# Editing a nanobody against an HTH arsR-type domain-containing protein

The target was an HTH arsR-type domain-containing protein from Bacteria candidate phyla.

Target sequence: MDIKNVKTLERVFKGVGNHNRIRILLLISEKPAITLDEIVKVMKANYYTIAEHVNRLKSAGLIIKKYQGRFVGHSLSPYGEKMVKILKGFIG

Starting nanobody, numbered sequentially along the chain: QVQLVESGGGLVQAEGSLRLSCLVSGDIENTLYMGWYRQAPGKQREFVARIFDDGSIEYADSVRGRFTISKDNSKKTLYLQMGSLQPEDTAVYYCRLVSPDFYWGQGTQVTVSS

Co-folded model of the target and the binder:
């Protein structure tokens, strides 16, 4: 791991510093192009709360939005893929 | 909380069939998918089949056309119908449920003799 970019690491780890955002990131890893509506349904939580968590993951550089017409999906970024691998290493 | 219990494993001759079941206790209404994984001795656990809440189904290439995944929501049971079994299908088969949290069963042994 290259630690010369500590500021980037801080942003990335703060992005997952919430149990719901960890769950959402892992859900995105399990279904590529998952929509916000699907995440809300699985999390069984308030739409705007989930949308805010998704936006925080995007701002941290962990996920990307993919547009297919008016349909919006969510996939892991390269940093998101690295983070999921790390999280799964802790979880087993 | 969700608990998964697999059954239906056993010893079968090559070209035979088995049906695995996974009984789910708990709430399955908010799942992303349920599925089957397997782990042969000395190998990593590998994906076999999964069925998403929207009804879409995915199979590993190695089992496509031979295995069929299905679920019965009224019985809270996931099934894997395994046909044309080969010795390389020998493994412990695990049920998996993905929801906001992730769950594994304890596994059921399938042994295919030549």
């Amino acid at each position: 791991m290259d630690i010369k970019n500590v500021k980037t690491l801080e942003r990335v780890f703060k992005g997952v510093g919430n149990h719901n955002r960890i769950r959402i990131l892992l859900l995105i890893s399990e279904k590529p192009a998952i929509t916000l509506d699907e995440i809300v349904k699985v999390m069984k939580a308030n739409y705007y709360t989930i949308a805010e968590h998704v936006n925080r993951l995007k701002s941290a550089g962990l996920i990307i939005k993919k547009y297919q017409g008016r349909f919006v999906g969510h996939s892991l970024s390269p940093y998101g893929e690295k983070m999921v691998k790390i999280l799964k290493g802790f979880i087993g | 909380q969700v608990q998964l219990v697999e059954s239906g494993g056993g010893l079968v001759q090559a070209e035979g069939s088995l049906r695995l079941s996974c009984l789910v206790s708990g709430d399955i209404e908010n799942t992303l998918y349920m599925g089957w994984y397997r782990q042969a001795p000395g190998k990593q656990r590998e994906f076999v089949a999964r069925i998403f809440d929207d009804g879409s189904i995915e199979y590993a290439d190695s089992v496509r056309g031979r295995f069929t995944i299905s679920k019965d929501n009224s019985k809270k049971t996931l099934y894997l119908q395994m046909g044309s079994l080969q010795p390389e299908d020998t493994a412990v088969y695990y049920c998996r449920l993905v929801s906001p949290d992730f769950y594994w069963g304890q596994g059921t042994q399938v042994t295919v003799s030549s």

All structures and effects on binding described here were computed, not measured, and reflect how a structure prediction model rated each interface.

## Round 1: V98P and S99N

Both edits lay in the binder's CDR3, where V98 packed against target E30 and S99 grazed target L27 and V42. Predicted affinity fell sharply, and the variant could not be placed on the target with confidence. Proline restricts the backbone and may have bent the loop out of shape, though S99N could also have contributed.

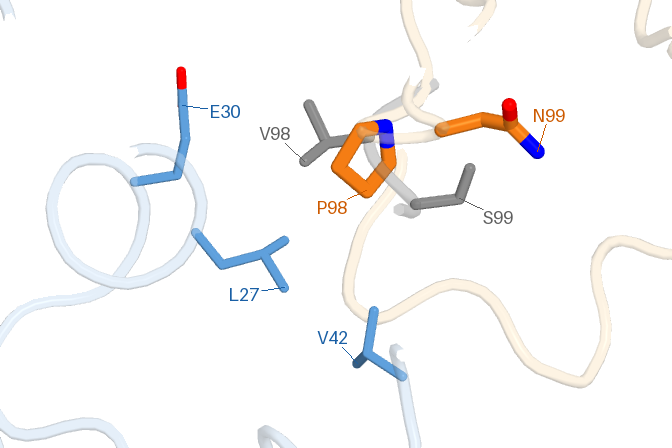
V98P and S99N overlaid on the earlier pose near target L27, E30 and V42, with old side chains gray, new ones orange and target residues blue. Here and below, any dashes link polar atoms that lie close in one sampled model; the discussion ignores those that don't recur across predictions.

## Round 2: D27Y and P100Q

The binder's D27, in CDR1, had no steady partner. In CDR3, P100 rested against target V42 and M43, and its backbone hydrogen-bonded to target R23. The variant was a far poorer predicted binder, with no reliable pose. A long, polar glutamine may suit that nonpolar patch badly, but the two edits could not be separated.

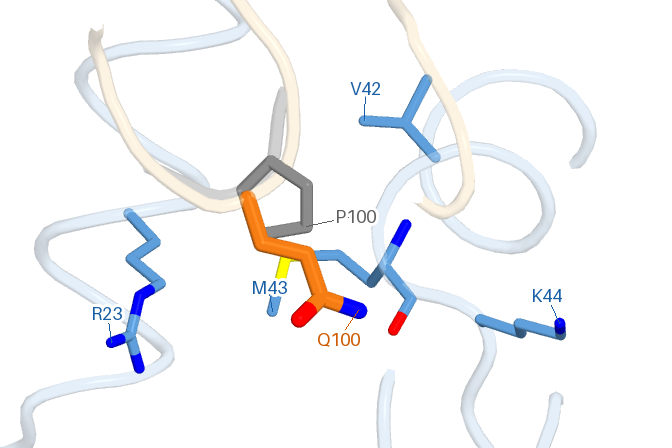
P100Q overlaid on the earlier pose beside target R23, V42, M43 and K44.

## Round 3: D53E and F102D

D53 in the binder's CDR2 formed a salt bridge with target K41, while F102 in CDR3 lay against target L26. Together, the edits were predicted to destabilize the complex severely, leaving its arrangement uncertain. D53E conserved the charge, so putting a carboxylate beside a leucine at 102 seemed the likelier culprit.

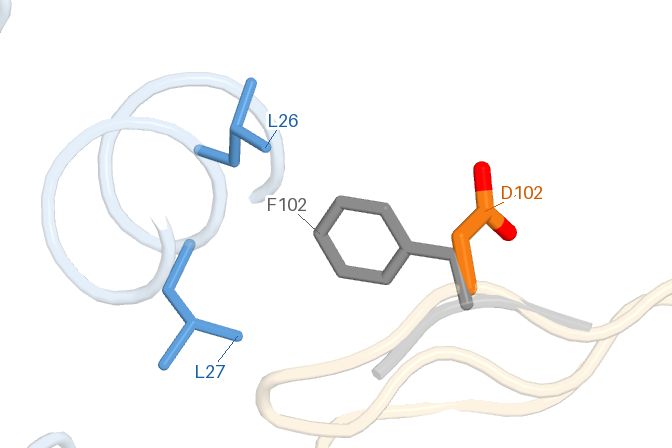
F102D overlaid on the earlier pose next to target L26 and L27.

## Round 4: F102V

This edit alone replaced the binder ring that contacted target L26. The result was far inferior by the score, and no trustworthy pose emerged. Valine is hydrophobic too, so the position probably needed the reach or broad face of phenylalanine as well.

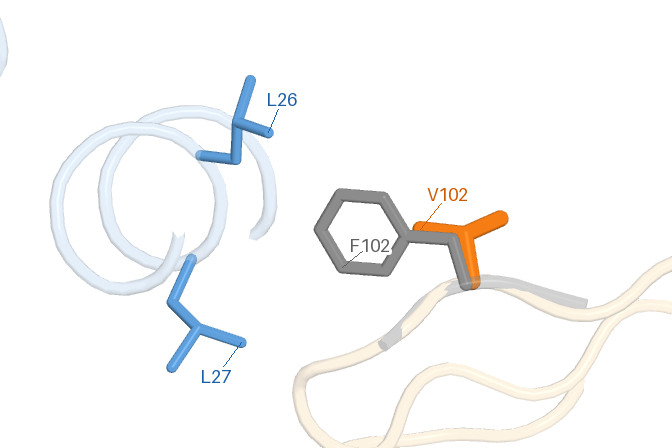
F102V superimposed on the earlier pose with target L26 and L27.

## Round 5: R50Q and V98F

The binder's R50, in CDR2, only brushed target E30, against which V98 packed. The pair was predicted to be highly damaging and gave no dependable binding geometry. Removing a positive charge near the glutamate might have hurt, as might crowding it with a large ring.

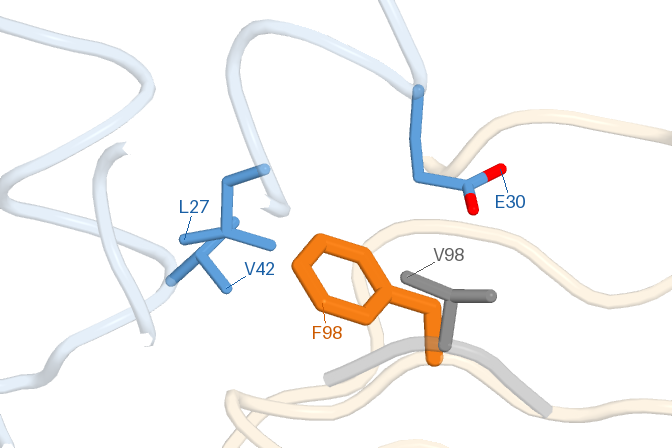
V98F overlaid on the earlier pose near target L27, E30 and V42.

## Round 6: V98K

Lysine replaced the binder valine lying against target E30. Predicted affinity dropped steeply, and the model found no convincing placement. Although lysine could in principle pair with glutamate, this spot seemed to call for a compact nonpolar side chain, an inference consistent with the proline and phenylalanine variants.

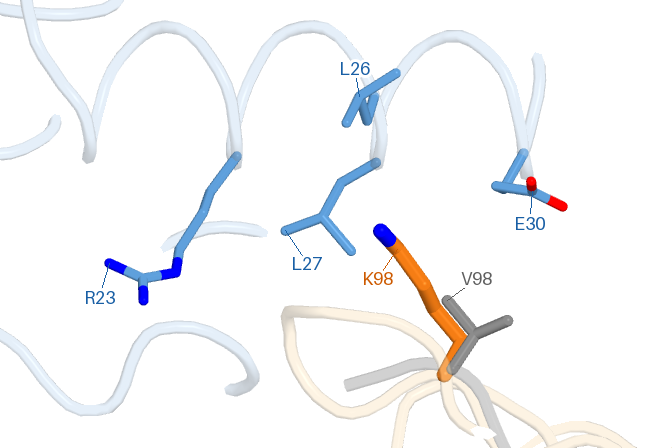
V98K superimposed on the earlier pose among target R23, L26, L27 and E30.

## Round 7: S99I

The binder's S99 made only glancing contact with target L27 and V42. With isoleucine there, the nanobody was a poorer predicted binder. I99 touched those residues just as lightly, while binder N30 lost its hydrogen bond to the backbone of target V42 and settled against target K41 and K44. The extra bulk may have nudged CDR1 aside without adding useful packing.

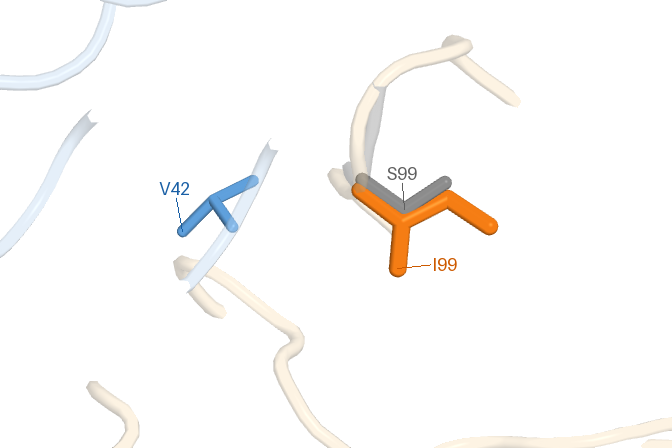
S99I beside target V42.

## Round 8: R96F

R96, in the binder's CDR3, formed a salt bridge with target E30. Swapping it for phenylalanine was predicted to destabilize the complex greatly, and the pose became unreliable. A neutral ring cannot balance the glutamate's charge, which suggested that this ion pair anchored the interface.

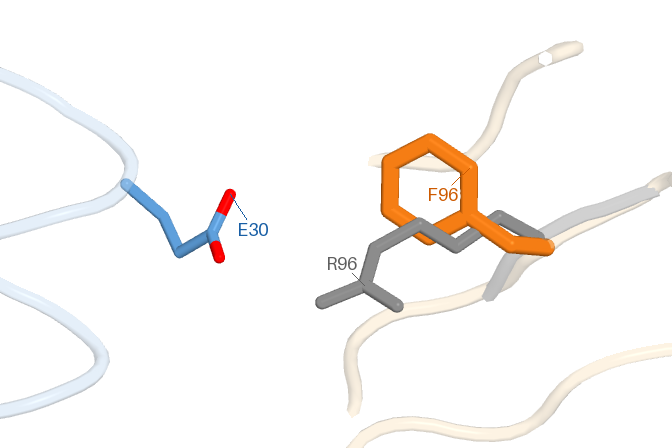
R96F overlaid on the earlier pose near target E30.

## Round 9: E29S and F52W

E29 in the binder's CDR1 skimmed target K44, and F52 in CDR2 packed against target K31. Predicted affinity rose, and this variant replaced the starting sequence as the best design so far.

S29 hydrogen-bonded to K44, which also gained a salt bridge with binder D27 and packing from binder N30. W52 stayed against K31. Binder D54 lost its salt bridge to K31 but also escaped the like charge of target E38. The smaller serine may have let CDR1 settle around K44, and tryptophan offers a wider face to a lysine's carbon chain, but neither edit was tested alone.

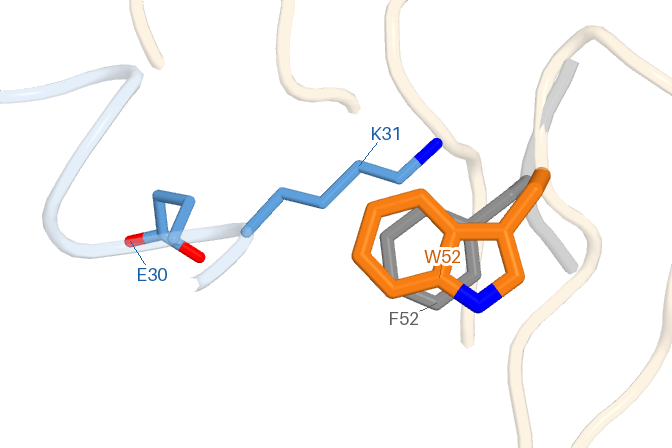
F52W with target E30 and K31.

## Round 10: P100A

In the design carrying E29S and F52W, the binder's P100 packed against target V42 and M43. Alanine was predicted to be advantageous, and the edit was carried forward.

A100 kept the M43 contact, gave up V42 and restored the backbone hydrogen bond to target R23, which the previous round's model had lacked. Meanwhile, binder S29 lost its hydrogen bond to target K44, and binder N30 lost its bond to the V42 backbone. Removing the proline ring may have let CDR3 sit more comfortably against R23.

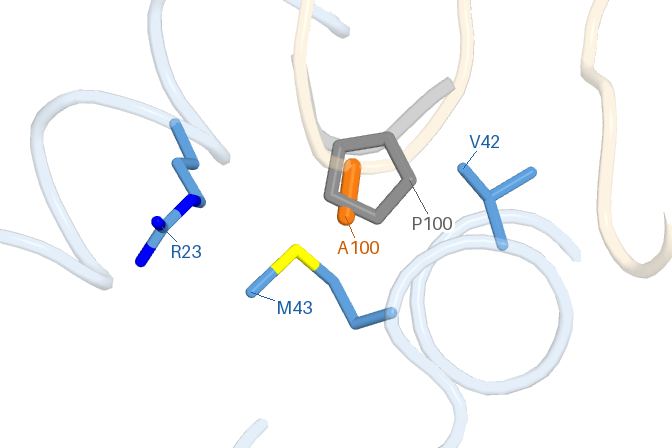
P100A among target R23, V42 and M43.

## Round 11: L32F and R96E

The binder's L32, in CDR1, lay against target K31 and V42. R96 paired with target E30, though it also sat near the like-charged target K88. The variant scored as far inferior to the best design so far and had no credible pose. Reversing the charge at 96 probably turned attraction to E30 into repulsion, masking any effect of L32F.

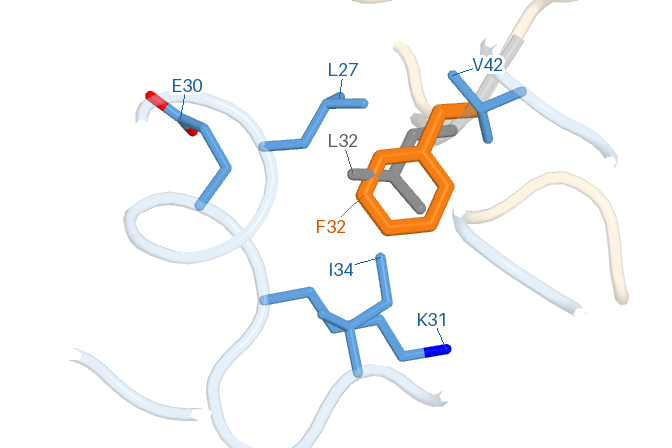
L32F overlaid on the earlier pose near target L27, E30, K31, I34 and V42.

## Round 12: N30S and A100S

Binder N30 packed against target V42 and K44, while A100 touched target M43 and bonded through its backbone to target R23. A large fall in predicted affinity followed, with no well-defined complex. Serine may have been too short at 30, too polar beside the methionine at 100, or both.

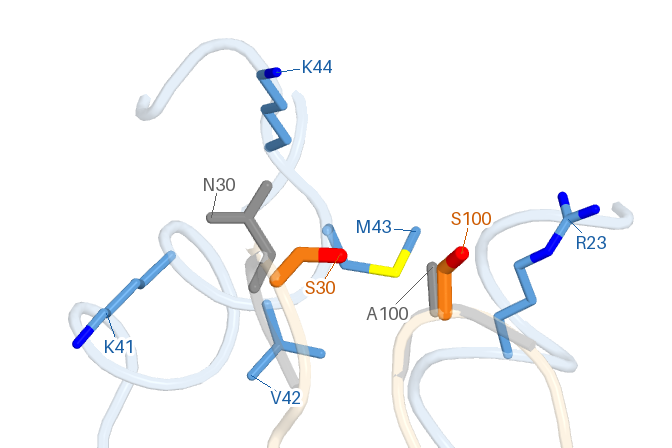
N30S and A100S overlaid on the earlier pose with target R23, K41, V42, M43 and K44.

## Round 13: S99T and D101N

In the binder's CDR3, S99 still grazed target L27 and V42, and D101 formed a salt bridge with target R23. The edits were predicted to stabilize the complex, so both joined E29S, F52W and P100A in the best design so far.

T99 made the same faint contacts as serine, N101 hydrogen-bonded to R23, and binder F102 lost a contact with target E30. These changes did not readily explain the gain, and neither edit could be credited alone. They did suggest that R23 could be satisfied by a neutral partner.

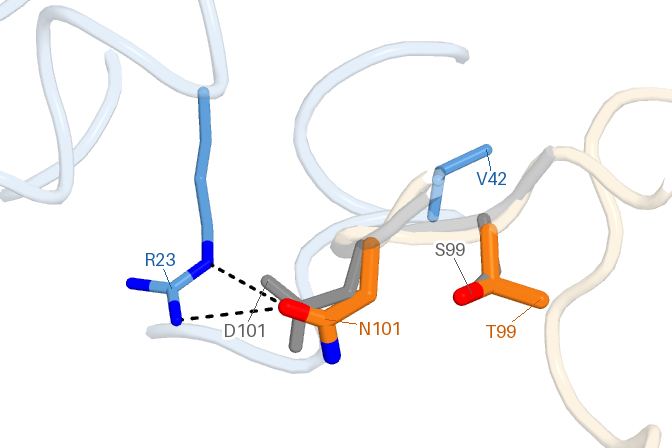
S99T and D101N near target R23 and V42.

## Round 14: D53F

This edit put an aromatic ring in place of the binder aspartate paired with target K41. It was predicted to be tolerated, leaving the score about level, and was not carried forward. F53 packed against target E38 instead, and binder N30 lost a hydrogen bond it had by then formed with the K41 backbone. The new packing may have offset the lost polar contacts.

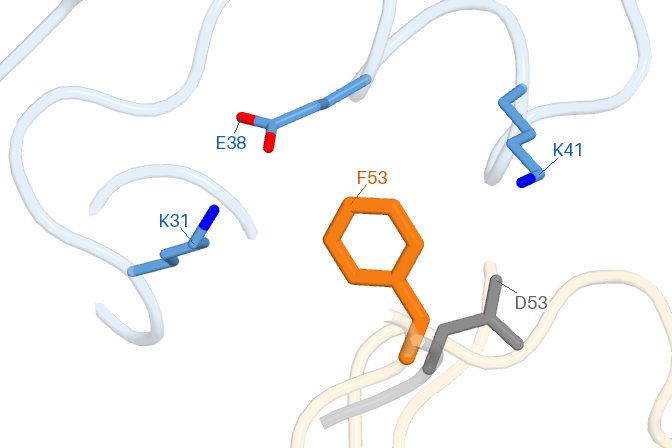
D53F among target K31, E38 and K41.

## Round 15: Y33E and F102D

Y33, in the binder's CDR1, both hydrogen-bonded to and packed against target E30. F102 now covered target L26 and L27. This was a much poorer predicted binder, and its position on the target was unresolved. Either acid could have been responsible, since one would face a like charge and the other a hydrophobic surface.

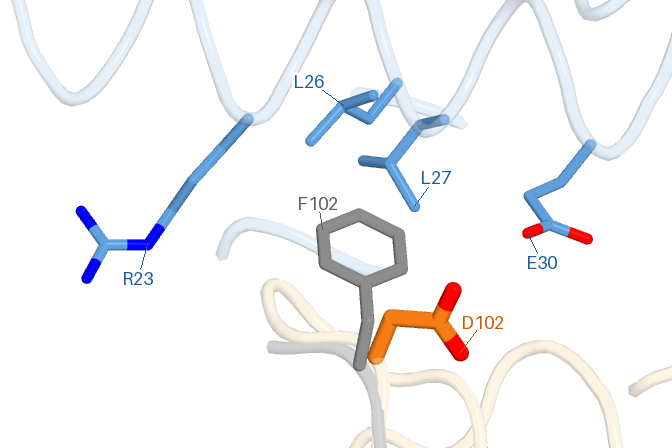
F102D overlaid on the earlier pose near target R23, L26, L27 and E30.

## Round 16: T99W and F102M

The binder's T99 lightly touched target L27 and V42, and F102 packed against target L26 and L27. The combination was predicted to be very damaging, with no firm pose. Tryptophan may have overfilled a position where even isoleucine was unfavorable, and flexible methionine may have been a poor substitute for a flat ring.

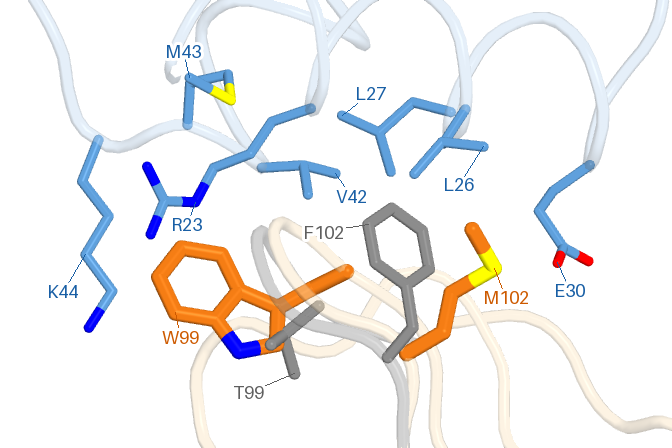
T99W and F102M overlaid on the earlier pose with target R23, L26, L27, E30, V42, M43 and K44.

## Round 17: Y33R and F102N

These edits replaced the binder tyrosine that held target E30 and the phenylalanine that lay on target L26 and L27. Predicted affinity plunged, and no reliable complex was modelled. Arginine might complement E30, but it was never tested alone, and a polar asparagine against the leucines could have accounted for the whole loss.

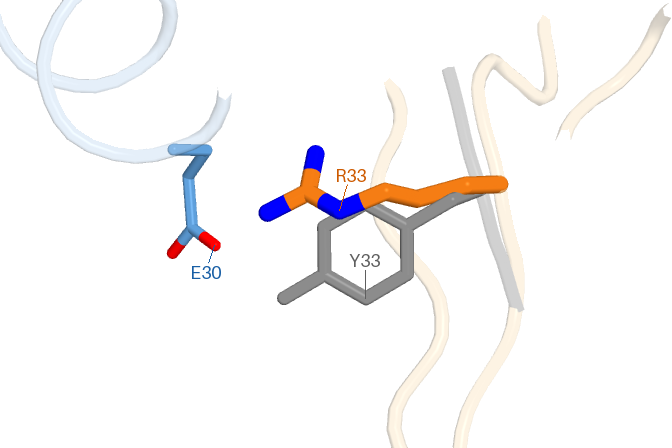
Y33R superimposed on the earlier pose beside target E30.

## Round 18: N101L

The binder's N101 hydrogen-bonded to target R23. The leucine variant was inferior by the score. L101 scarcely reached R23, and binder A100 lost its backbone bond to that arginine. Binder N30 also lost its bond to the backbone of target K41, although binder F102 regained contact with target E30. Unlike aspartate or asparagine, leucine has no side-chain oxygen to offer R23, which probably explained the decline.

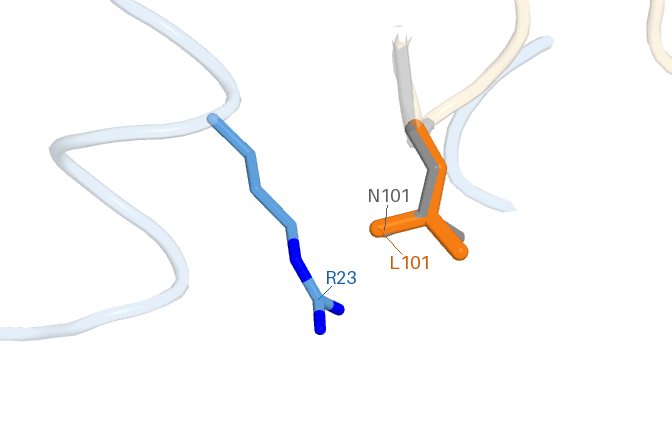
N101L next to target R23.

## Round 19: W52I and D53E

In the binder's CDR2, W52 packed against target K31 and D53 paired with target K41. The edits were predicted to destabilize the complex substantially.

I52 and E53 kept those same partners, but contacts shifted elsewhere. Binder D27 lost its salt bridge to target K44, N30 its bond to the target K41 backbone, and A100 its packing on target M43. Binder L32 gained contact with target I34, R50 bonded to the backbone of target E30, and F102 packed against E30. A smaller side chain at 52, a longer one at 53, or both may have shifted the nanobody on the target.

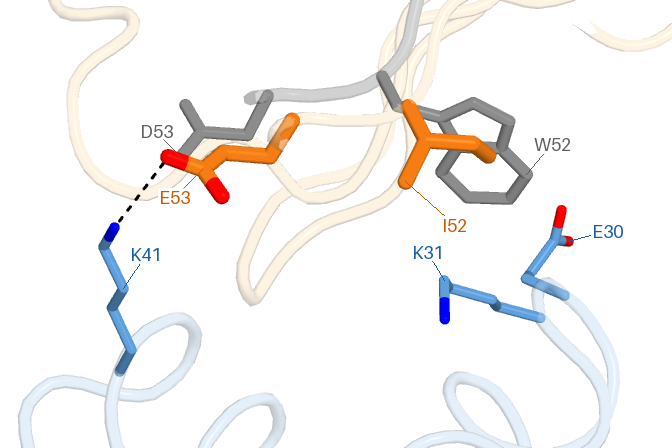
W52I and D53E with target E30, K31 and K41.

## The final design

The best design overall came from round 13 and carried E29S, F52W, S99T, P100A and D101N. It was a far better predicted binder than the starting nanobody, with a confidently modelled interface.

Final sequence: QVQLVESGGGLVQAEGSLRLSCLVSGDISNTLYMGWYRQAPGKQREFVARIWDDGSIEYADSVRGRFTISKDNSKKTLYLQMGSLQPEDTAVYYCRLVTANFYWGQGTQVTVSS

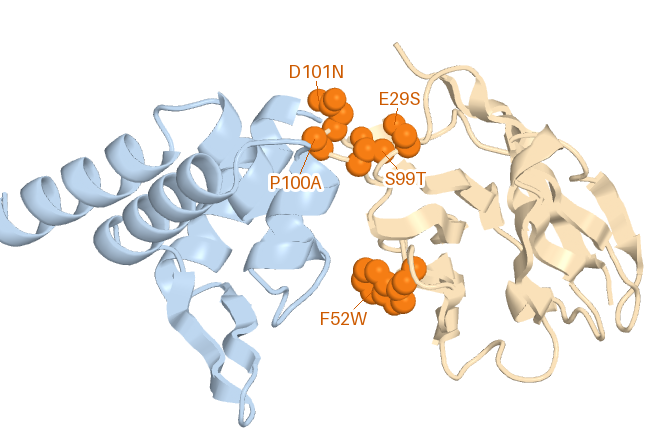
The whole final complex, with the target pale blue, the binder pale orange and the side chains that differ from the start shown as orange spheres.

## What this target wants from a binder

The predictions favored a close fit around the target helix bearing R23, L26, L27 and E30. Target E30 was best served by a positive arginine at binder position 96 and a compact valine at 98, with Y33 adding a hydrogen bond. Target L26 and L27 called for a large hydrophobic ring at 102, and every variant lacking that phenylalanine fared much worse. Single edits at 96, 98 and 102 were each enough to lose a reliable pose.

Between these anchors, the predictions favored small side chains: serine or threonine at binder 99, and alanine at 100, against target M43. Position 101 needed a hydrogen-bond acceptor for target R23, but not necessarily a charge.

Along the target's lysine-rich edge, the favored design placed binder L32 and an aromatic residue at 52 against target K31. Binder N30 lay along target K41, V42 and K44, with D27 pairing with K44. The salt bridge from binder D53 to target K41 appeared replaceable.

The predictions argued against acids facing target E30, short or polar side chains facing its leucines, lysine at binder 98, added bulk at 99 and a nonpolar residue at 101.